Researcher: The target is AMP nucleosidase from Denitratisoma oestradiolicum, possibly a single domain of it: MNVADAFVCLPGGIGTLDEIFNVLAGARMGLHQKKIALLDIDGFFKSLVCFLGEMVEKGFLKKRYFDELIVEQDVLRLLERIR

The starting binder is a nanobody: QVQLVESGGGLVQAGDSLRLSCAASGRTSSNHPYGWFRQALGKEREFVAVIIGTFSGTYYTDSVKGRFTISRDNAKNTVYLQMNSLKPEDTAVYYCARFAGDGVEMVRNPNELLYWGQGTQVTVSS

Folding the sequences together gives this model.
Amino acid sequence: MNVADAFVCLPGGIGTLDEIFNVLAGARMGLHQKKIALLDIDGFFKSLVCFLGEMVEKGFLKKRYFDELIVEQDVLRLLERIR
Amino acid sequence: QVQLVESGGGLVQAGDSLRLSCAASGRTSSNHPYGWFRQALGKEREFVAVIIGTFSGTYYTDSVKGRFTISRDNAKNTVYLQMNSLKPEDTAVYYCARFAGDGVEMVRNPNELLYWGQGTQVTVSS
Repeated sequence: MNVADAFVCLPGGIGTLDEIFNVLAGARMGLHQKKIALLDIDGFFKSLVCFLGEMVEKGFLKKRYFDELIVEQDVLRLLERIR
Repeated sequence: QVQLVESGGGLVQAGDSLRLSCAASGRTSSNHPYGWFRQALGKEREFVAVIIGTFSGTYYTDSVKGRFTISRDNAKNTVYLQMNSLKPEDTAVYYCARFAGDGVEMVRNPNELLYWGQGTQVTVSS
């Protein structure tokens, strides 16, 4: 396998956010070790990433899990980072 | 099973404009993002522009910002790239691509994320 399994999250609505939080929570709970990447087209995820950073500051999310999150606006750069 | 056919390429002079078209057929959806990519001779394929489904959110590589505009016509299942103020360094084969999904995708191979067209040549002479 040239590339490990990864979750790639595209911009979307509430159902997409439900899926995103499910995979984030699963990683934090140790249910999987897959990379998680947000394709931040047009800055779509800017506010979400900012809020996750606030969770780190307030002790609700360990910095390690936030730092491992891949955020890229260029899909080819994103694909390189999930290799 | 989606087919993407690019058209509109050609030979132009520096400073000219071109409009590329990408006609999609088969399983199409207004929710799937589309992108334009290019590959110059002897270089790796590079990202140019992307448009998100119904939000029409867009993102461009720095070298084309202000000169190129991506758009879509959902009624025609067609995505466009308007290229203004063309430069010799814009010379490349231009590829249209559609994203395989519109939500959270588990990707085992990076090539599973995008469906590619065959490409159209754009040549800008000085």

Where does it sit?

Modeller: The structures and outcomes here all come from computation and have not been checked by measurement. Numbering runs sequentially along each chain, with no antibody scheme. The binder's CDR3 lies along the target strand from A6 to C9, making backbone hydrogen bonds with target A6, V8 and L10. CDR2 meets target P11, I41 and Q73, while framework residues F37 and F47 cover the region from target D74 to L76. Each candidate is compared with the reference, the best design so far.

Researcher: In CDR3, P110 rests against target L79. What does P110W do?

Modeller: It ranks worse. Tryptophan still meets L79 but finds no further partner, and a salt bridge appearing between binder R108 and target D5 does not compensate. The large ring may fit this spot poorly.

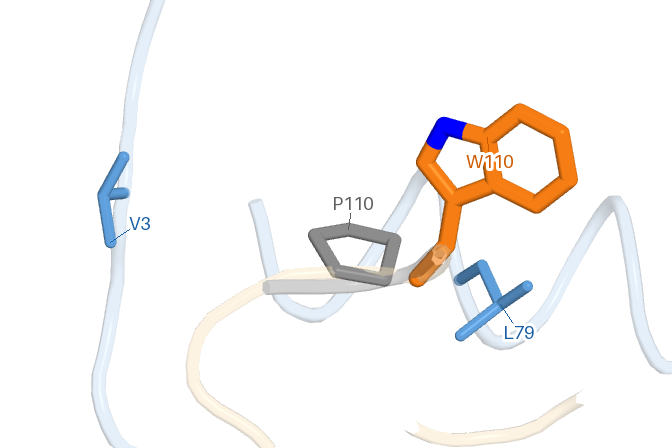
P110W beside target V3 and L79, with the old side chain gray, the new one orange and target residues blue. Only one of the repeated predictions is pictured each time, with dashes for its possible hydrogen bonds; the text goes by what most predictions agree on, which may be fewer bonds.

Researcher: What about I52S in CDR2, where isoleucine touches target P11 and I41?

Modeller: That candidate ranks better and becomes the reference. Serine keeps I41 and gives up P11. Elsewhere, binder F47 and V50 reach target V75, and the bridge from R108 to target D5 forms here too. A smaller side chain probably lets this face settle more comfortably.

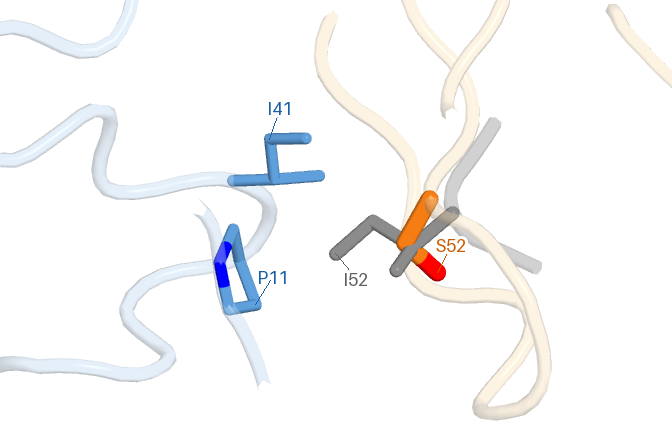
I52S with target P11 and I41.

Researcher: Y59, also in CDR2, lies against target Q73. How does Y59F fare?

Modeller: Far worse in the ranking. The pose shifts, and phenylalanine meets target P11, I41, D42 and F44 instead. Binder P33, F37 and F47 lose target L10, L76 and D74 respectively, and binder D62 ends up near the like charge of target D42. Without its hydroxyl, the ring may prefer a greasier patch at the expense of the wider fit.

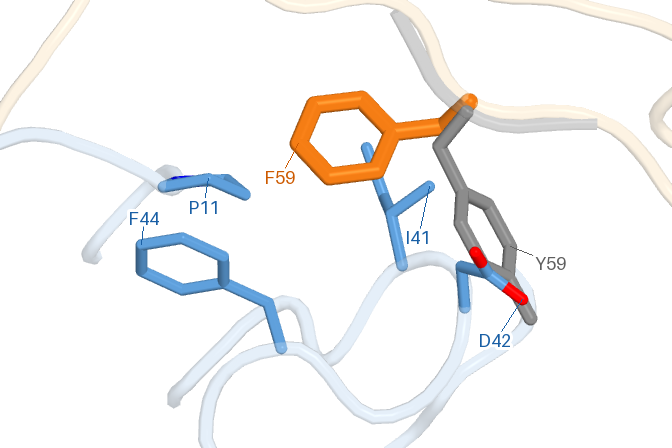
Y59F with target P11, I41, D42 and F44, the old binder overlaid on the new pose.

Researcher: G103 in CDR3 makes a backbone hydrogen bond with target L10. What happens with G103F?

Modeller: It ranks far worse, and the binder cannot be placed reliably, so there are no contacts to interpret. Glycine takes little room and allows unusual backbone angles, and this loop may need either property.

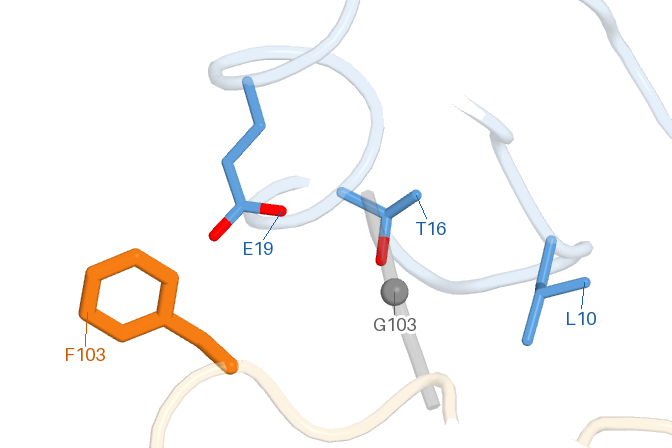
G103F overlaid on the earlier design's pose, with target L10, T16 and E19.

Researcher: T58 in CDR2 only grazes target I41 and D42. And T58L?

Modeller: The ranking is about level, so the reference stays. The leucine's backbone hydrogen-bonds to D42, and binder R108 rests on target D5. However, binder S52 loses I41, and F47 and V50 lose target V75. Gains and losses seem to cancel.

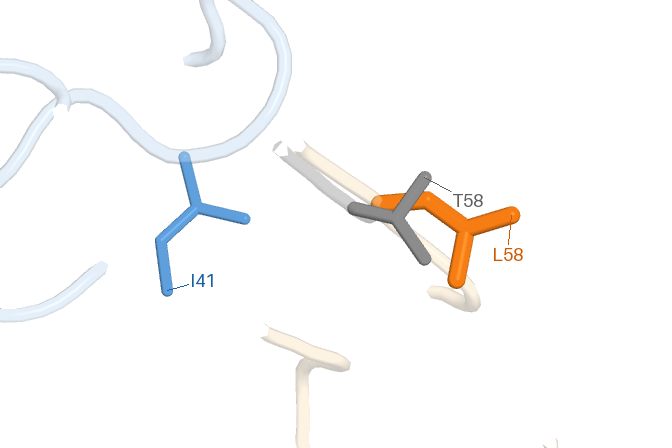
T58L beside target I41.

Researcher: Back at G103, with its backbone bond to target L10, what does G103Y give?

Modeller: A candidate that ranks far worse, again without a trustworthy placement. Tyrosine's hydroxyl makes no evident difference, which suggests the trouble is the bulk or the loss of glycine's flexibility.

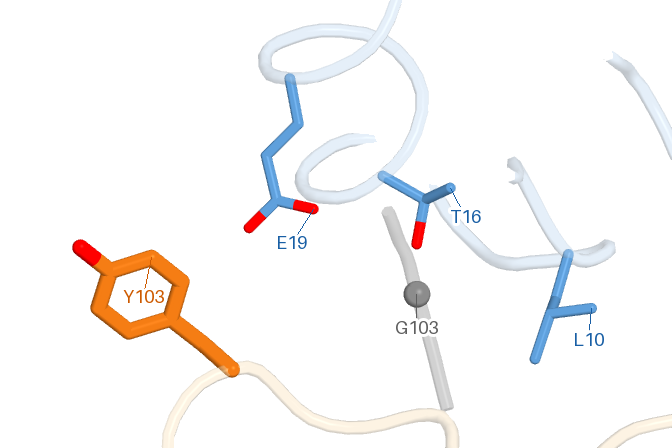
G103Y overlaid on the earlier design's pose, with target L10, T16 and E19.

Researcher: V107 in CDR3 bonds to the backbone of target A6 and leans on V8. How about V107I?

Modeller: It ranks better and is carried forward with I52S. Isoleucine keeps both interactions and also reaches target I82, although binder F47 and V50 lose target V75. Like valine, it is beta-branched and suits an extended backbone, and its extra carbon probably fills hydrophobic space between the target's strand and helix.

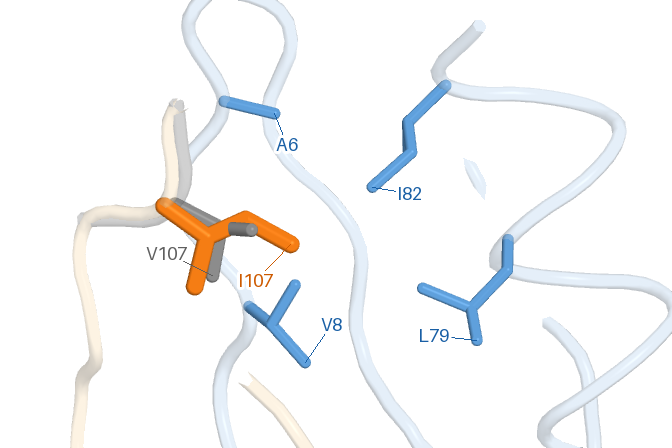
V107I among target A6, V8, L79 and I82.

Researcher: In this reference, P33 of CDR1 contacts target L10 and I41. What comes of P33A?

Modeller: The two rank about alike, and proline stays. Alanine only brushes L10 and no longer reaches I41, so those contacts seem to contribute little.

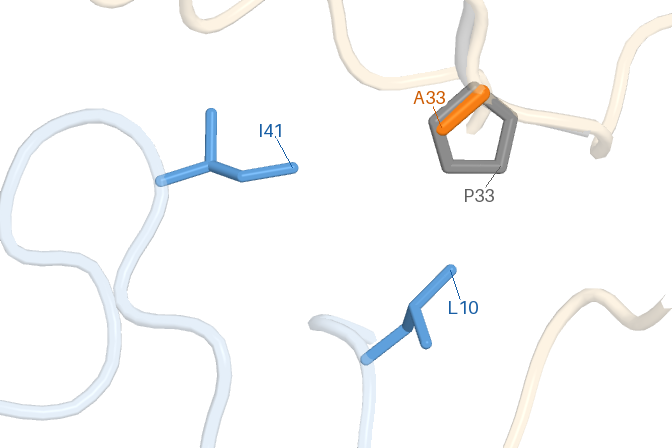
P33A with target L10 and I41.

Researcher: Y59 still lies against target Q73. What does Y59H do?

Modeller: It leaves the ranking essentially unchanged and is not kept. Histidine holds the Q73 contact. Unlike phenylalanine, it has a polar ring, which may be why it can stand in for tyrosine.

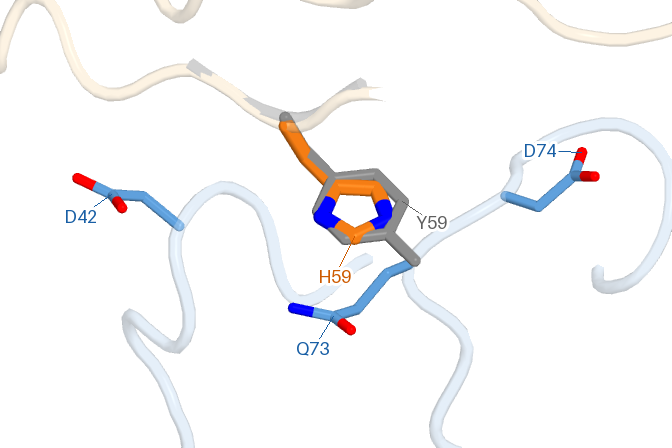
Y59H near target D42, Q73 and D74.

Researcher: L114 in CDR3 has only slight contact with target V75 and L79. What about L114P?

Modeller: That ranks far worse, with no dependable arrangement of the complex. The small contact hardly explains it. More likely, proline, which restricts the backbone and lacks an amide hydrogen, disturbs the base of CDR3.

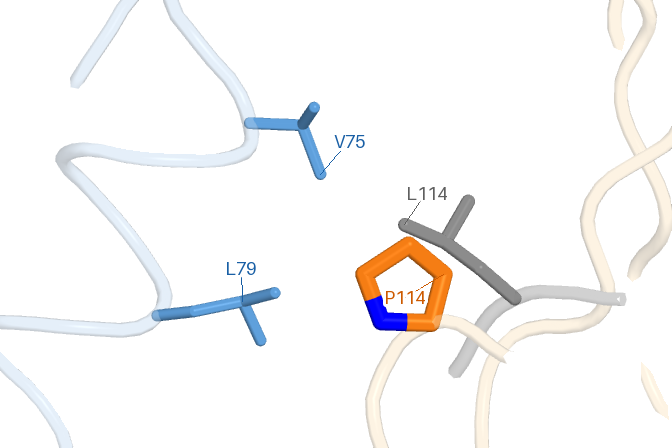
L114P with target V75 and L79.

Researcher: G57 in CDR2 sits at the fringe of target I41 and D42. How does G57R turn out?

Modeller: It ranks worse. Arginine lies against D42 and forms a salt bridge with it, but binder P33 loses I41 and binder F55 loses target P11. An exposed salt bridge often gains little, since water competes for both charges, and replacing glycine may unsettle the loop.

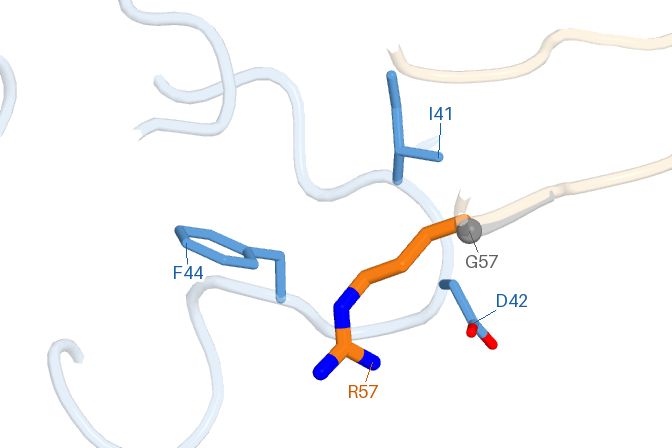
G57R with target I41, D42 and F44.

Researcher: E105 in CDR3 pairs with target V8 through its backbone. What is the result of E105I?

Modeller: This one ranks better and becomes the reference. The backbone bond remains, and isoleucine now nestles against target L10. Binder I107 gains contact with target A6, while P33 loses target I41. A branched hydrocarbon plausibly suits both the strand pairing and the nonpolar surroundings better than a charged glutamate.

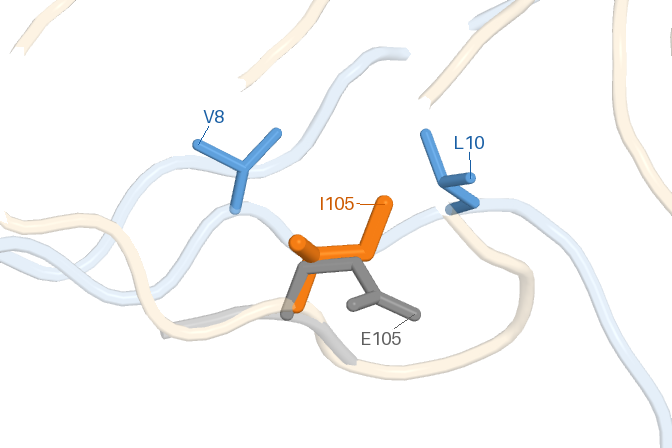
E105I with target V8 and L10.

Researcher: Suppose Y59, beside target Q73, takes the substitution Y59Q?

Modeller: There is no real change in rank, and tyrosine stays. Glutamine touches target I41 and Q73 and hydrogen-bonds to Q73 and the backbone of D42, while binder S52 loses I41. The new bonds bring no net gain, but the position apparently can do without a ring if the side chain is polar.

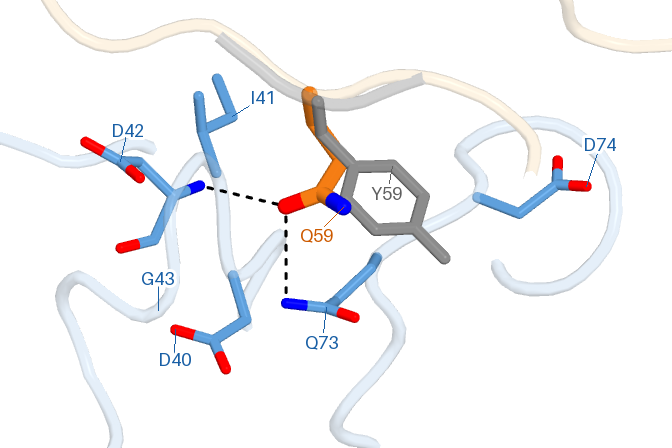
Y59Q with target D40, I41, D42, G43, Q73 and D74.

Researcher: S52 in CDR2 touches target I41. What follows from S52Y?

Modeller: The candidate ranks worse. Tyrosine reaches both P11 and I41 on the target, as the original isoleucine does, and binder Y59 gains I41. Yet binder F47 loses target L76, and F55 loses target F44. Both larger residues trail serine, suggesting that bulk here hinders the fit nearby.

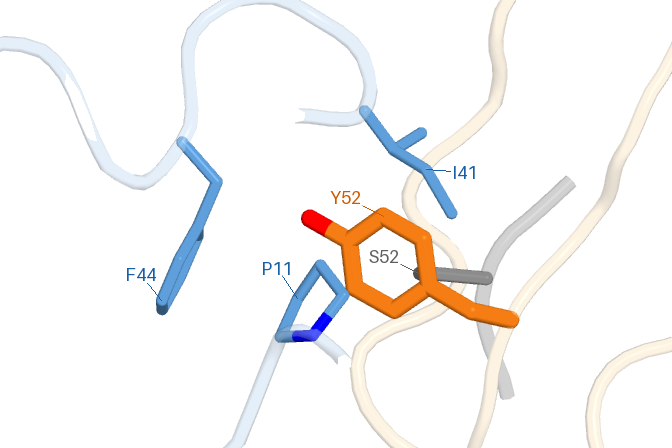
S52Y with target P11, I41 and F44.

Researcher: P33 now contacts just target L10. And P33F?

Modeller: It ranks roughly even with the reference and is set aside. Phenylalanine spreads over target L10, P11 and I41, while binder S52 loses I41. With alanine also neutral, this position seems tolerant of size.

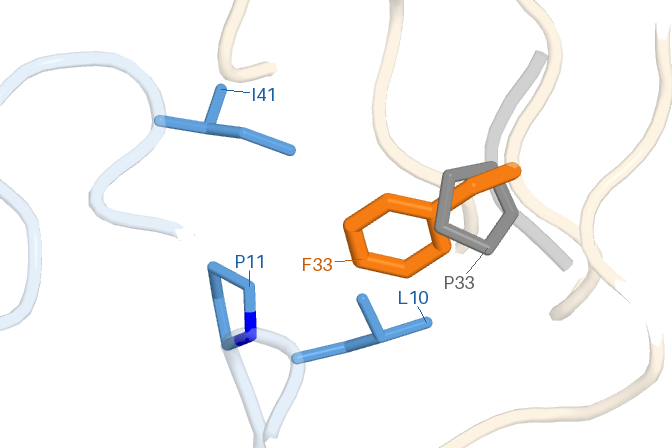
P33F with target L10, P11 and I41.

Researcher: G103 still bonds to the backbone of target L10. How does G103Y fare with I105 and I107 present?

Modeller: It ranks worse, though this time the binder can be placed. Tyrosine keeps the L10 bond and touches target G12 and T16, but neighbouring binder V104 loses its backbone hydrogen bond to target E19 and its contact with I20. The isoleucines may steady the loop enough to hold a pose, while the ring still appears to displace V104.

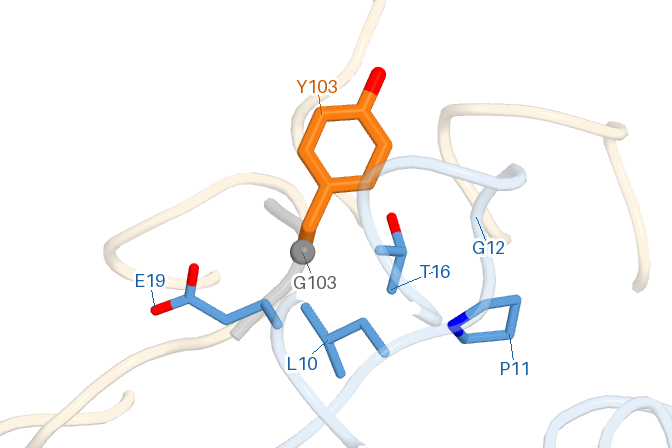
G103Y with target L10, P11, G12, T16 and E19.

Researcher: P110 in this reference meets target A4, L79 and R83. What does P110A do?

Modeller: It ranks about the same, so proline remains. Alanine keeps only L79. Given the tryptophan result, a compact residue seems sufficient, and the A4 and R83 contacts look dispensable.

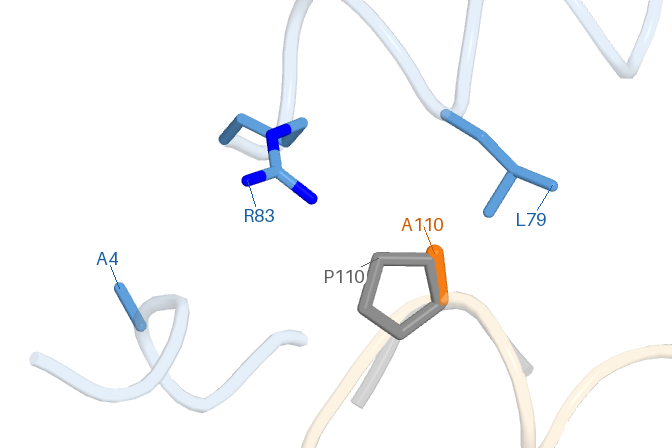
P110A with target A4, L79 and R83.

Researcher: T54 in CDR2 just skims target P11 and G12. What about T54I?

Modeller: The ranking hardly moves, and the substitution is not kept. Isoleucine touches the same residues just as lightly, so its extra hydrophobic surface probably has little to bury against.

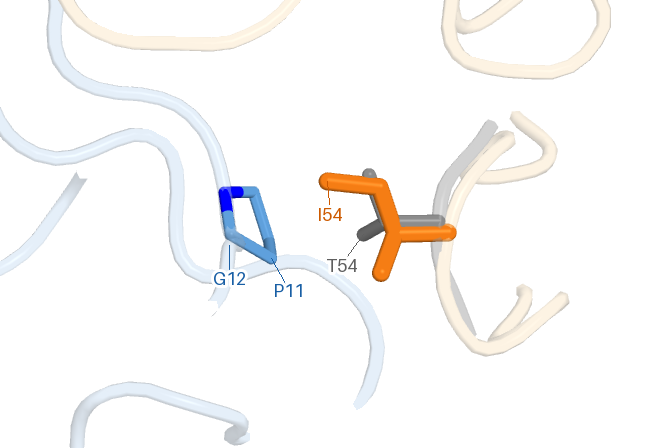
T54I near target P11 and G12.

Researcher: Which design comes out best overall?

Modeller: The one carrying I52S, V107I and E105I. It ranks far better than the start, and its interface is confidently predicted, though whether it really binds is unknown.

Its sequence is: QVQLVESGGGLVQAGDSLRLSCAASGRTSSNHPYGWFRQALGKEREFVAVISGTFSGTYYTDSVKGRFTISRDNAKNTVYLQMNSLKPEDTAVYYCARFAGDGVIMIRNPNELLYWGQGTQVTVSS

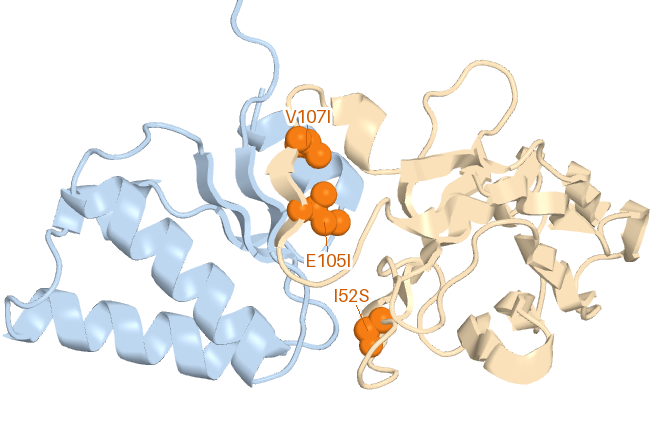
The whole final complex, target pale blue and binder pale orange, with side chains that differ from the start as orange spheres.

Researcher: So what does this target want from a binder?

Modeller: The predictions favor an extended CDR3 whose backbone pairs with the target's, through binder G103 with L10, I105 with V8, I107 with A6, and R108 and N109 with A4. Branched hydrophobic side chains suit this stretch, with I105 against target L10 and I107 against V8 and I82. Binder V104 sits among target F7, C9, E19 and I20, and M106 meets F7 and K34.

Around that, binder F99 covers target L10, L39 and V75, L113 meets V8 and L79, F37 and F47 lie on L76, and F55 spans P11, I41, D42 and F44. These binder residues, like V104 and M106, are unvaried, so their roles are inferred from contacts alone.

The predictions also favor glycine at binder position 103, a small residue at 52, a compact one at 110 and a side chain with a polar group at 59. Positions 33, 54 and 58 accept the substitutions tried without benefit. The things to avoid are aromatic rings at 52 and 103, tryptophan at 110, phenylalanine at 59, arginine at 57 and proline at 114. A new contact appears to help most when the CDR3 backbone pairing and the fit of its neighbours survive.